A glycine sits in the middle of this site on a NUDIX domain-containing protein. With no side chain, it leaves a flat stretch of strand, and aromatic rings from an antibody Fv gather over it. Every structure and binding effect described here comes from calculation, not experiment.

Target sequence: MNSRTIVSAIIEKDNKLLFGRKSPNIGPYPNTWHLLGGGMKKNETFESAVRREVKEEANIDVEIIEKVGVDEDDEPNKHGQLTHYIFHVYKVRYISGEIKPGDDITELKWIDKDKINELDLCRPSKKLFSD

Starting Fv: VH: EVQLVESGGGLVQPGGSLRLSCAASGFIFSSITMHWVRQAPGKGLEWVGWIFPEYKFKNYADSVKGRFTISADTSKNTAYLQMNSLRAEDTAVYYCAREHIDPRIGRSVFGTFGYWGQGTLVTVSS VL: DIQMTQSPSSLSASVGDRVTITCRASQDDLEGFAWYQQKPGKAPKLLIYSASTLASGVPSRFSGSGSGTDFTLTISSLQPEDFATYYCQQQFLSRSTFGQGTKVEIK

Here is the predicted structure of the unmutated complex.
Amino acid sequence: MNSRTIVSAIIEKDNKLLFGRKSPNIGPYPNTWHLLGGGMKKNETFESAVRREVKEEANIDVEIIEKVGVDEDDEPNKHGQLTHYIFHVYKVRYISGEIKPGDDITELKWIDKDKINELDLCRPSKKLFSD
Amino acid sequence: EVQLVESGGGLVQPGGSLRLSCAASGFIFSSITMHWVRQAPGKGLEWVGWIFPEYKFKNYADSVKGRFTISADTSKNTAYLQMNSLRAEDTAVYYCAREHIDPRIGRSVFGTFGYWGQGTLVTVSS
Amino acid sequence: DIQMTQSPSSLSASVGDRVTITCRASQDDLEGFAWYQQKPGKAPKLLIYSASTLASGVPSRFSGSGSGTDFTLTISSLQPEDFATYYCQQQFLSRSTFGQGTKVEIK
């Protein structure tokens, strides 16, 4: 089974977190809300990957606050192949920019922290924000 | 000043349960990872698991997964270790520990334990 | 899981001696590495983090080095207060493993 390393960003602005949603049939976890992030480029640090992916997907600049942890999950990739995903999760703070969906993201939404459980979250995000 | 105070240790029979508490003060509890580390009498250190209190994200060592649950109450600045199905090999001093803050960047160094409580002894015996 | 093999398991040395403790990890590409000192009846104390960075308040006679799978703690001139057990620790994918410890006794 192939492995893929992903960075995920918990993006804070005031008391809200930013989530994204992709077009149906693109990537793993279709039709659900997820943290922004993505794969690593060659010789890229996790923090660099976080900043780059957030800029590509939401057109904003963020500063790194803390590494939250690492999580793992098995899910079919966009080609239907079962893949072992390794998520390096970071807490980041919004600095500047107006959100604008980019790359495969079709919708972005700032959600109050106390209302996150009302979203249809992808499985990794459900685990992170549960209970 | 950072303080971590464990409590709840004691004598328990195999198969029993016990809940440990780690009362924290002197820092923003919700925003930094807390760890549990144990040490069997006369033995070395063993990492047990961690929790990031704000999001309650957590992970466990394989030796305790399924039997132990880490939780946190941010309103009380307290982390908990719920230990179920206890075995003799779980006998140890249990420490809570907080991640080290690198003063050069003002952020934690994940998995590096800069502050430790005094420990609480758990004895699992008939 | 990543295993940490610490050497030696114990040693005796005189005040002023240079002491070297080594740890070998079962794989490379670790994400964190630290050294701790523990005196009897006390919690461990952080000495070195990120393999070579001295923690605040730790005497400069302590130093750490290494990368990949091989790491070393050095005490350049052993002092009586350095009688303790020393542990190495690795971090990878948010999970940690300690070495079995090295007991340092002062002659």
């Amino acid at each position: 089974m192939n492995s893929r390393t992903i960075v995920s960003a918990i993006i804070e602005k005031d008391n809200k977190l930013l989530f994204g949603r992709k077009s149906p049939n693109i990537g793993p976890y279709p039709n659900t809300w997820h943290l922004l992030g993505g794969g690593m480029k060659k010789n890229e640090t996790f923090e660099s990957a976080v900043r780059r992916e957030v800029k590509e997907e939401a057109n904003i600049d963020v500063e790194i606050i803390e590494k939250v942890g690492v999580d793992e999950d098995d899910e079919p990739n966009k080609h239907g192949q079962l893949t072992h995903y390794i998520f390096h999760v970071y807490k980041v703070r919004y600095i500047s920019g107006e959100i604008k969906p980019g790359d495969d993201i079709t919708e972005l939404k700032w959600i109050d922290k106390d209302k996150i459980n009302e979203l249809d979250l992808c499985r990794p995000s459900k685990k992170l924000f549960s209970d | 000043e950072v303080q971590l105070v464990e409590s709840g240790g004691g004598l328990v029979q195999p198969g029993g349960s016990l809940r440990l508490s780690c009362a924290a003060s002197g820092f923003i509890f919700s925003s930094i990872t807390m760890h549990w580390v144990r040490q069997a009498p006369g033995k070395g250190l063993e990492w047990v698991g961690w929790i990031f209190p704000e999001y309650k994200f957590k992970n466990y060592a394989d030796s305790v997964k399924g039997r132990f649950t880490i939780s946190a109450d941010t309103s009380k600045n307290t982390a908990y270790l719920q230990m179920n199905s206890l075995r003799a090999e779980d006998t140890a001093v249990y420490y809570c520990a907080r991640e080290h803050i690198d003063p050069r960047i003002g952020r934690s160094v994940f998995g590096t334990f800069g502050y430790w409580g005094q420990g609480t002894l758990v004895t699992v015996s008939s | 899981d990543i295993q940490m093999t610490q050497s030696p398991s114990s040693l005796s040395a005189s005040v002023g001696d240079r002491v070297t403790i080594t740890c070998r990890a079962s794989q490379d590409d670790l994400e964190g590495f630290a050294w701790y000192q523990q005196k009897p009846g006390k919690a461990p104390k952080l000495l070195i983090y990120s393999a070579s960075t001295l923690a605040s308040g730790v005497p400069s006679r302590f130093s750490g080095s290494g990368s990949g799978t091989d790491f070393t703690l050095t005490i350049s001139s052993l002092q009586p207060e350095d009688f303790a057990t020393y542990y190495c620790q690795q971090q990878f994918l948010s999970r940690s493993t300690f070495g079995q410890g090295t007991k340092v006794e002062i002659k």

The prefixes H: and L: mark the antibody's heavy and light chains, each numbered sequentially, and residues without a prefix belong to the target. The glycine is Gly69, and the rings are H:Trp50, H:Phe57 and H:Phe110. Along the same strand, the nonpolar Val68 and Val70 lie among the charged Glu66, Lys67, Asp71 and Glu72. Each step mutates the best design so far, called the template, and is judged against it.

## Step 1: H:Ser108 and L:Leu93

H:p.Ser108Val/L:p.Leu93Arg changes a CDR-H3 serine that hydrogen-bonds to Glu66 and a CDR-L3 leucine resting against Val70 and Ile86. The pair is predicted to be tolerated, with no clear gain, so the template stays. H:Val108 touches Glu66 without the hydrogen bonds, and L:Arg93 keeps the leucine's partners, plausibly through its long hydrocarbon stem.

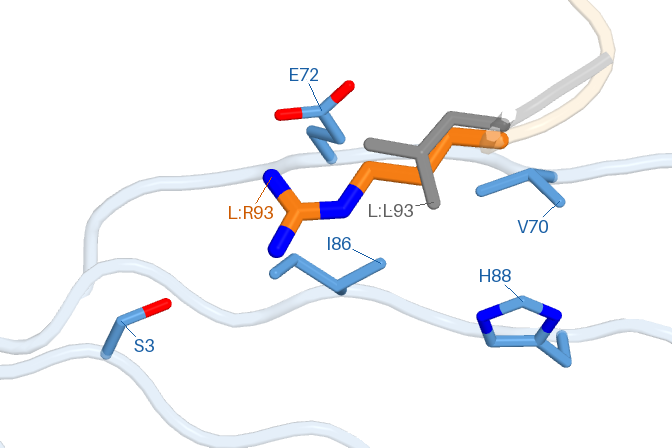
L:p.Leu93Arg near Val70, Glu72 and Ile86, with the old side chain in gray, the new one in orange and target residues in blue. In every panel, a dashed line is a polar contact in that particular model; only those that persist from model to model count as bonds in the text.

## Step 2: H:Tyr55

H:p.Tyr55Lys replaces a CDR-H2 tyrosine that lies against Ile10 and Phe129 and hydrogen-bonds to Glu12. The calculation strongly disfavors it, and it is dropped. The antibody can no longer be placed reliably on the target. A flexible, charged chain is probably a poor substitute for a ring on this nonpolar patch.

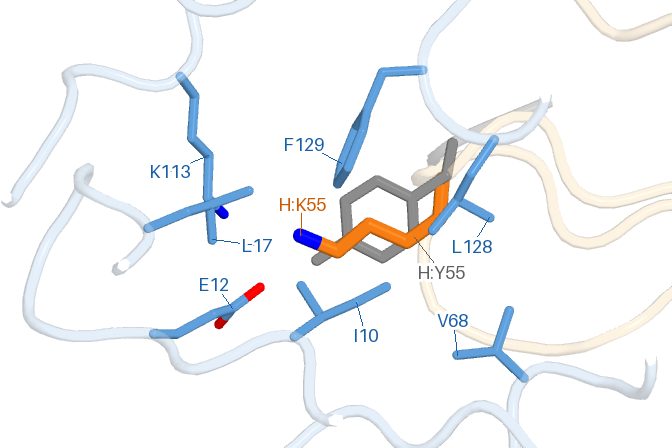
H:p.Tyr55Lys laid onto the template's pose, beside Ile10, Glu12 and Phe129.

## Step 3: H:Arg107

In CDR-H3, H:p.Arg107Lys alters a residue that forms a salt bridge with Glu47 and leans on Ile65. The result is a predicted loss. Lysine hydrogen-bonds to the Ile64 backbone instead, and the backbone hydrogen bond between H:Ser108 and Glu66 disappears. Charge alone seems insufficient without arginine's reach and broad guanidinium group.

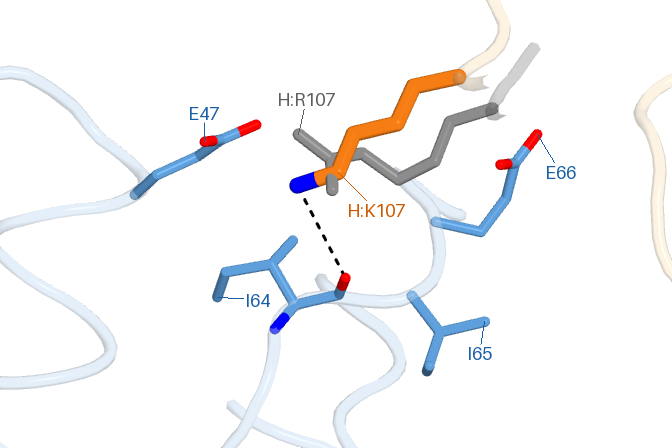
H:p.Arg107Lys with Glu47, Ile64, Ile65 and Glu66.

## Step 4: L:Leu93

L:p.Leu93Gly removes the side chain that meets Val70 and Ile86. This is predicted to strengthen binding, and the variant becomes the template. Glycine only grazes Val70, so the contacts do not explain the gain. Its backbone freedom may let CDR-L3 settle with less strain.

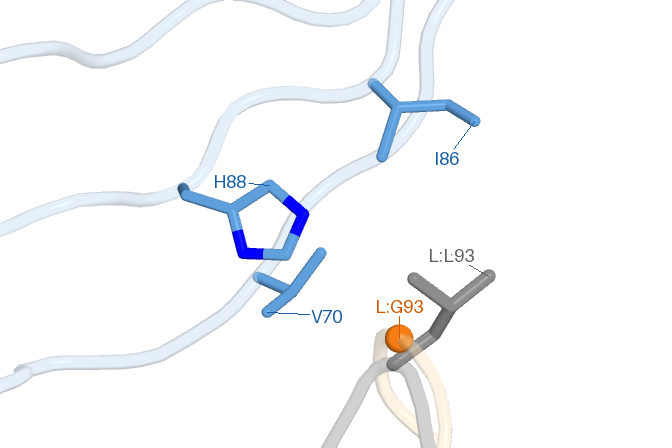
L:p.Leu93Gly beside Val70, Ile86 and His88.

## Step 5: H:Tyr55

H:p.Tyr55Met puts a flexible, nonpolar chain where tyrosine meets Ile10, Phe129 and Glu12. The variant is a poorer predicted binder and is set aside. Methionine holds on to Ile10 but loses Phe129 and the hydrogen bond to Glu12, suggesting that the position needs more than hydrophobicity.

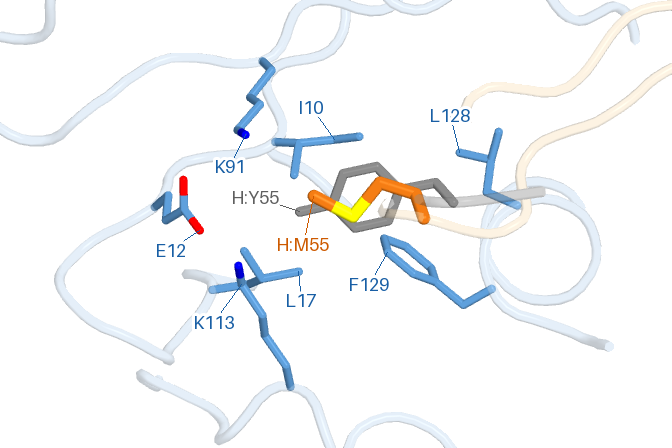
H:p.Tyr55Met among Ile10, Glu12, Leu128 and Phe129.

## Step 6: H:Ser108

With H:p.Ser108Arg, the serine hydrogen-bonded to Glu66 becomes long and positive. The mutation is predicted to be severely damaging. No dependable pose emerges, so the cause is uncertain. Despite the acidic partner, arginine may be too large here or be repelled by Lys67, problems the compact, neutral valine of step 1 would avoid.

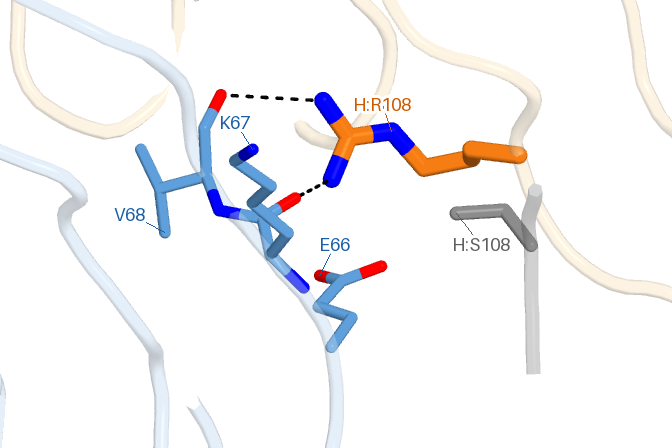
H:p.Ser108Arg next to Glu66, Lys67 and Val68.

## Step 7: H:Arg107

H:p.Arg107Lys returns on the template carrying L:Gly93, where arginine pairs with Glu47 and lies along Ile64 and Ile65. It is again predicted to weaken binding. Lysine merely brushes the isoleucines, and both the salt bridge and the neighboring backbone hydrogen bond to Glu66 are lost. Arginine may help hold this part of the loop in place.

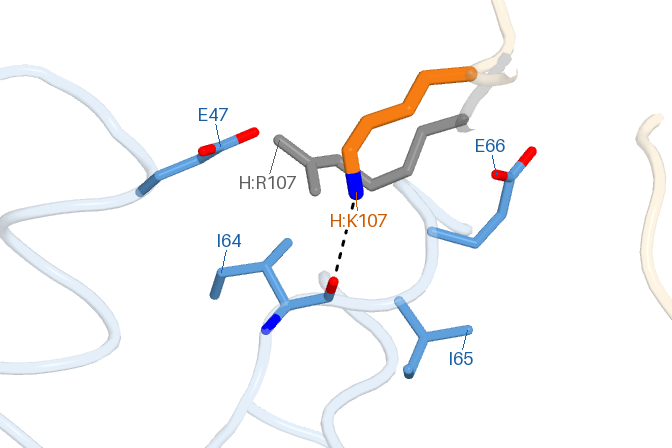
H:p.Arg107Lys shown against Glu47 and Ile64 through Glu66.

## Step 8: L:Ser94

L:p.Ser94Val changes a CDR-L3 serine that touches Val70. The calculation favors it, and it joins L:Gly93 in the template. Valine spreads across Val70, Asp71 and Glu72. Elsewhere, H:Asn59 gains hydrogen bonds to Asp71 and the Val70 backbone, and H:Lys56 forms a salt bridge with Asp131. The branched, nonpolar side chain probably seats the antibody more snugly along the strand.

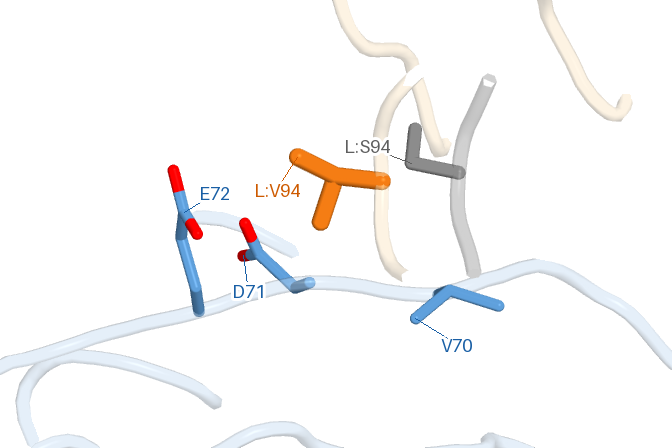
L:p.Ser94Val alongside Val70, Asp71 and Glu72.

## Step 9: L:Glu31

In CDR-L1, L:p.Glu31Met replaces a glutamate lying against His88. A predicted loss follows, and glutamate stays. Methionine still touches His88, and the heavy chain even adds contacts with Glu66 and Val68, so the contacts offer no clear explanation. The negative charge may matter, with His88 and Lys67 nearby.

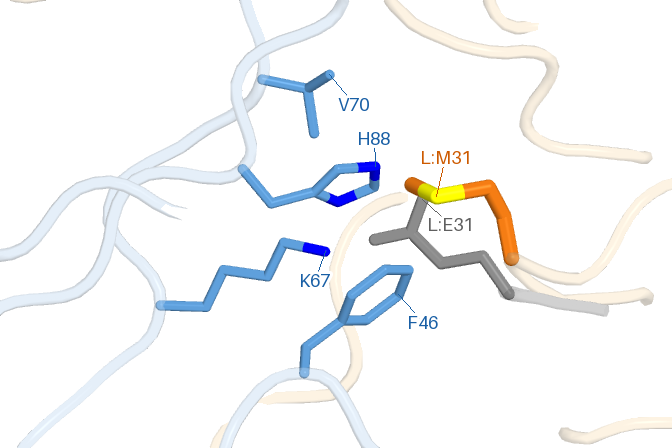
L:p.Glu31Met with Phe46, Lys67, Val70 and His88.

## Step 10: H:Thr33

H:p.Thr33Ser trims a methyl group from a CDR-H1 residue that only skims Lys67 and Val68. The change is predicted to be neutral and is not kept. Serine hydrogen-bonds to the Val68 backbone, but a new bond may bring little when it replaces one with water.

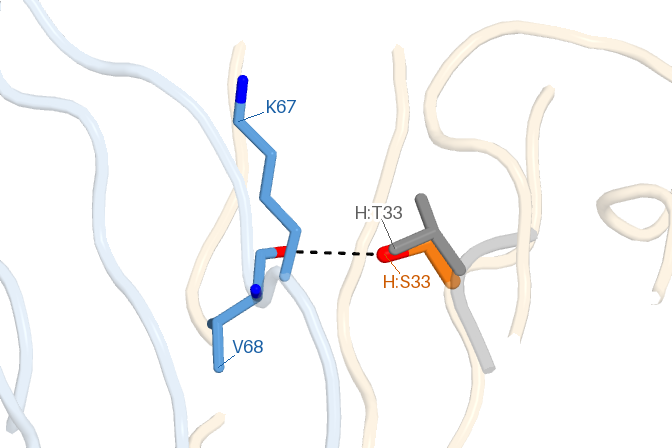
H:p.Thr33Ser facing Lys67 and Val68.

## Step 11: H:Thr33

H:p.Thr33Asn puts an amide at the same position, on the fringe of Lys67 and Val68. It is predicted to be tolerated, leaving the template unchanged. Asparagine hydrogen-bonds to the backbone of both residues. As with serine, the cost of shedding water may cancel the benefit.

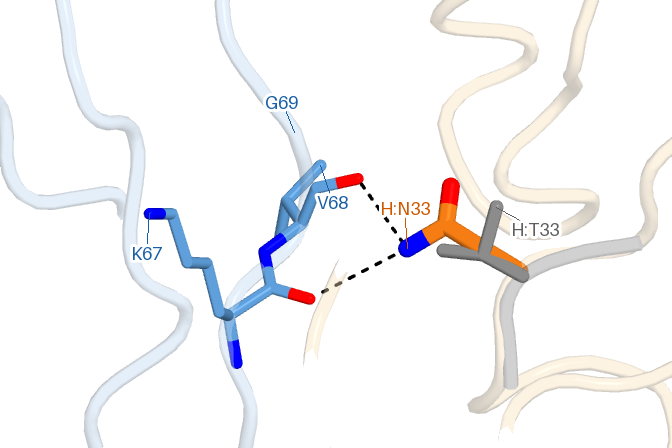
H:p.Thr33Asn by Lys67, Val68 and Gly69.

## Step 12: H:Arg107 and L:Glu31

H:p.Arg107Gln/L:p.Glu31Gln neutralizes both the arginine contacting Glu47 and Ile64 and the glutamate beside His88. The combination is disfavored by the calculation. L:Gln31 stays against His88, while H:Gln107 loses the salt bridge and hardly reaches Ile64. The backbone hydrogen bond between H:Ser108 and Glu66 goes too. Either missing charge could contribute.

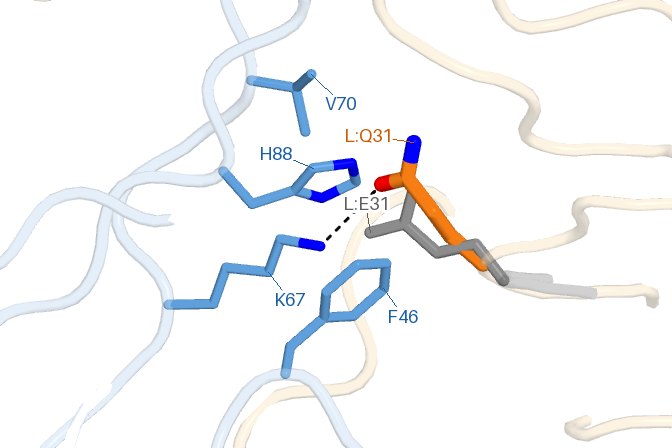
L:p.Glu31Gln near Phe46, Lys67 and His88.

## Step 13: L:Val94

L:p.Val94Leu enlarges the side chain spanning Val70, Asp71 and Glu72. Predicted binding is essentially unchanged, so valine remains. Leucine covers the same residues, which suggests that valine already supplies the useful nonpolar surface.

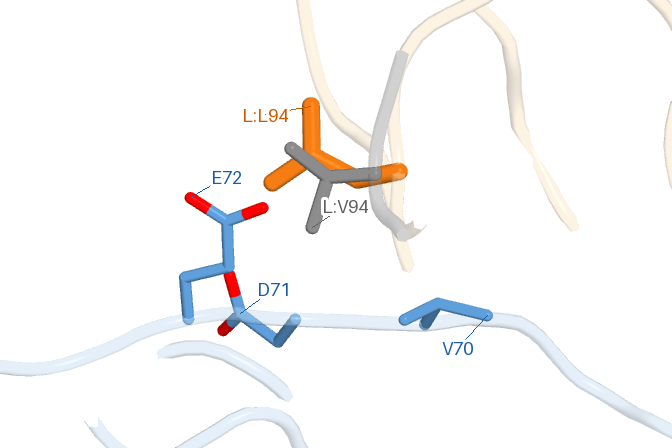
L:p.Val94Leu over Val70, Asp71 and Glu72.

## Step 14: H:Glu99 and L:Gly32

H:p.Glu99Asp/L:p.Gly32Glu changes residues in CDR-H3 and CDR-L1 that have no lasting contact with the target. Together they are predicted to be advantageous, and both enter the template. Neither new residue settles against the target. H:Phe52 gains contact with Glu66, while H:Lys56 loses its salt bridge to Asp131. These shifts do not explain the gain, which may reflect loop shape or electrostatics and cannot be assigned to either mutation.

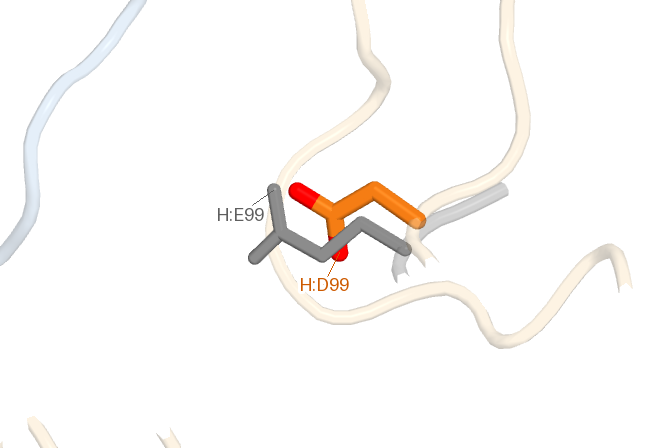
H:p.Glu99Asp, with no target residue close enough to draw.

## Step 15: H:Tyr55

H:p.Tyr55Asp substitutes a short acid for the tyrosine touching Ile10, Phe129 and Glu12. The predicted loss is large, and the template stands. Aspartate meets Val68 and forms a salt bridge with Lys91, but it abandons tyrosine's partners, and H:Glu54 loses its bridge to Lys113. The new ion pair apparently cannot repay an uncovered nonpolar patch and extra negative charge near Glu12.

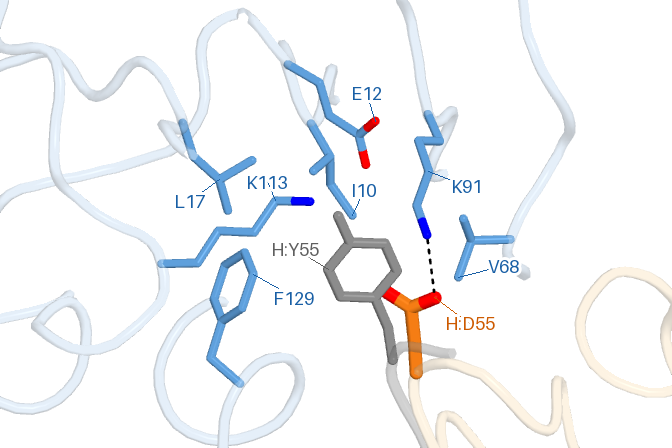
H:p.Tyr55Asp amid Ile10, Glu12, Val68, Lys91 and Phe129.

## Step 16: H:Tyr55 and L:Glu31

H:p.Tyr55His/L:p.Glu31Gly changes the tyrosine at Ile10, Phe129 and Glu12, along with a glutamate that now touches Phe46 and hydrogen-bonds to His88. The variant is a far poorer predicted binder. H:His55 contacts Ile10, Val68, Leu128 and Phe129 but makes no bond to Glu12. L:Gly31 loses hold of the target, though L:Leu30 reaches Phe46. The links from H:Glu54 to Lys113 and H:Asn59 to Asp71 also vanish. Lost polar contacts are a plausible cause, but the mutations' shares cannot be separated.

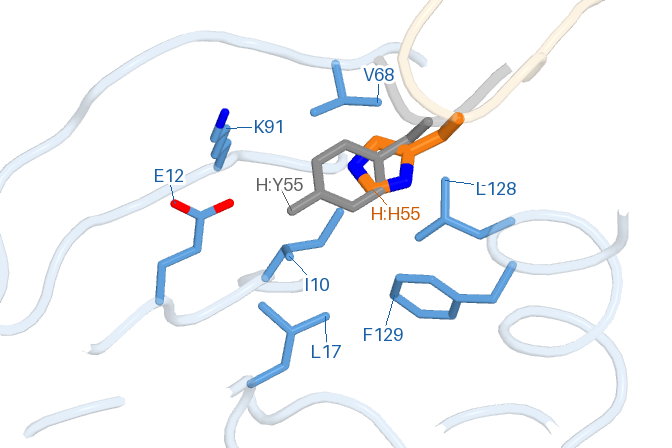
H:p.Tyr55His with Ile10, Glu12, Val68, Leu128 and Phe129.

## Step 17: H:Tyr55 and L:Glu31

H:p.Tyr55Lys/L:p.Glu31His replaces the same residues, one facing Ile10, Phe129 and Glu12, the other Phe46 and His88. The pair is predicted to weaken binding and is not adopted. The antibody shifts: L:His31 hydrogen-bonds to Thr5 and His88 and nestles against Phe46 and Ile86, while H:Lys55 scarcely reaches Val68 and Leu128, and H:Trp50 leaves Gly69. The loss is milder than with lysine alone in step 2. Histidine may compensate in part, although the template also differs.

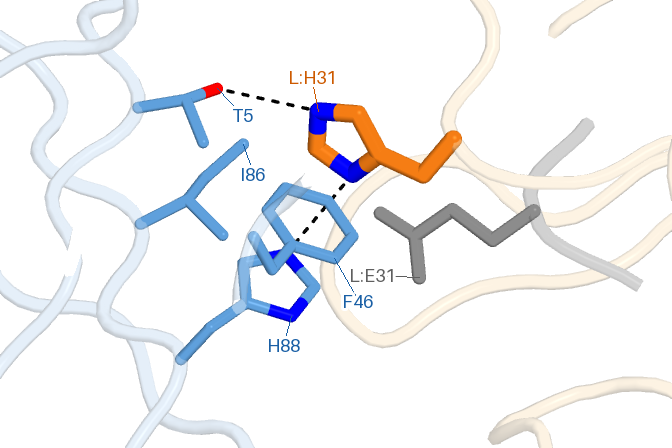
L:p.Glu31His among Thr5, Phe46, Ile86 and His88.

## The resulting design

The best design is the template from step 14, carrying H:p.Glu99Asp/L:p.Gly32Glu/L:p.Leu93Gly/L:p.Ser94Val. It is a far better predicted binder than the starting Fv, and its interface is modelled with confidence.

Final Fv: VH: EVQLVESGGGLVQPGGSLRLSCAASGFIFSSITMHWVRQAPGKGLEWVGWIFPEYKFKNYADSVKGRFTISADTSKNTAYLQMNSLRAEDTAVYYCARDHIDPRIGRSVFGTFGYWGQGTLVTVSS VL: DIQMTQSPSSLSASVGDRVTITCRASQDDLEEFAWYQQKPGKAPKLLIYSASTLASGVPSRFSGSGSGTDFTLTISSLQPEDFATYYCQQQFGVRSTFGQGTKVEIK

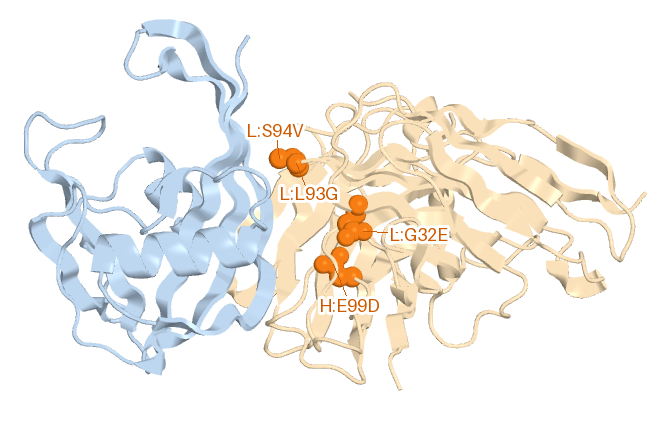
The whole final complex, with the target in pale blue, the antibody in pale orange and side chains that differ from the start as orange spheres.

## What this target wants

The predictions favor a binder that covers the strand from Glu66 to Glu72. The aromatic H:Trp50, H:Phe52, H:Phe57 and H:Phe110 lie over its middle, while H:Asn59 bonds to Val70 and Asp71 and L:Arg95 pairs with Glu72. To one side, H:Glu54 pairs with Lys91 and Lys113. None of these antibody residues is mutated here, so their roles rest on the modelled structure alone.

Among the tested positions, the calculation prefers H:Tyr55, with a ring for Ile10 and Phe129 and a hydroxyl for Glu12, and H:Arg107, which reaches Glu47. It also favors the acidic L:Glu31 beside His88. In CDR-L3, it favors flexible L:Gly93 followed by a branched, nonpolar L:Val94 or L:Leu94. H:Asp99 and L:Glu32 are favored as a pair, apparently through indirect effects.

The predictions argue against charged or flexible replacements for H:Tyr55, against shortening H:Arg107 even to lysine, and against arginine in place of the small H:Ser108. Extra hydrogen bonds from replacing H:Thr33 bring no predicted gain, so preserving the close fit of tyrosine and arginine looks more valuable than simply adding contacts.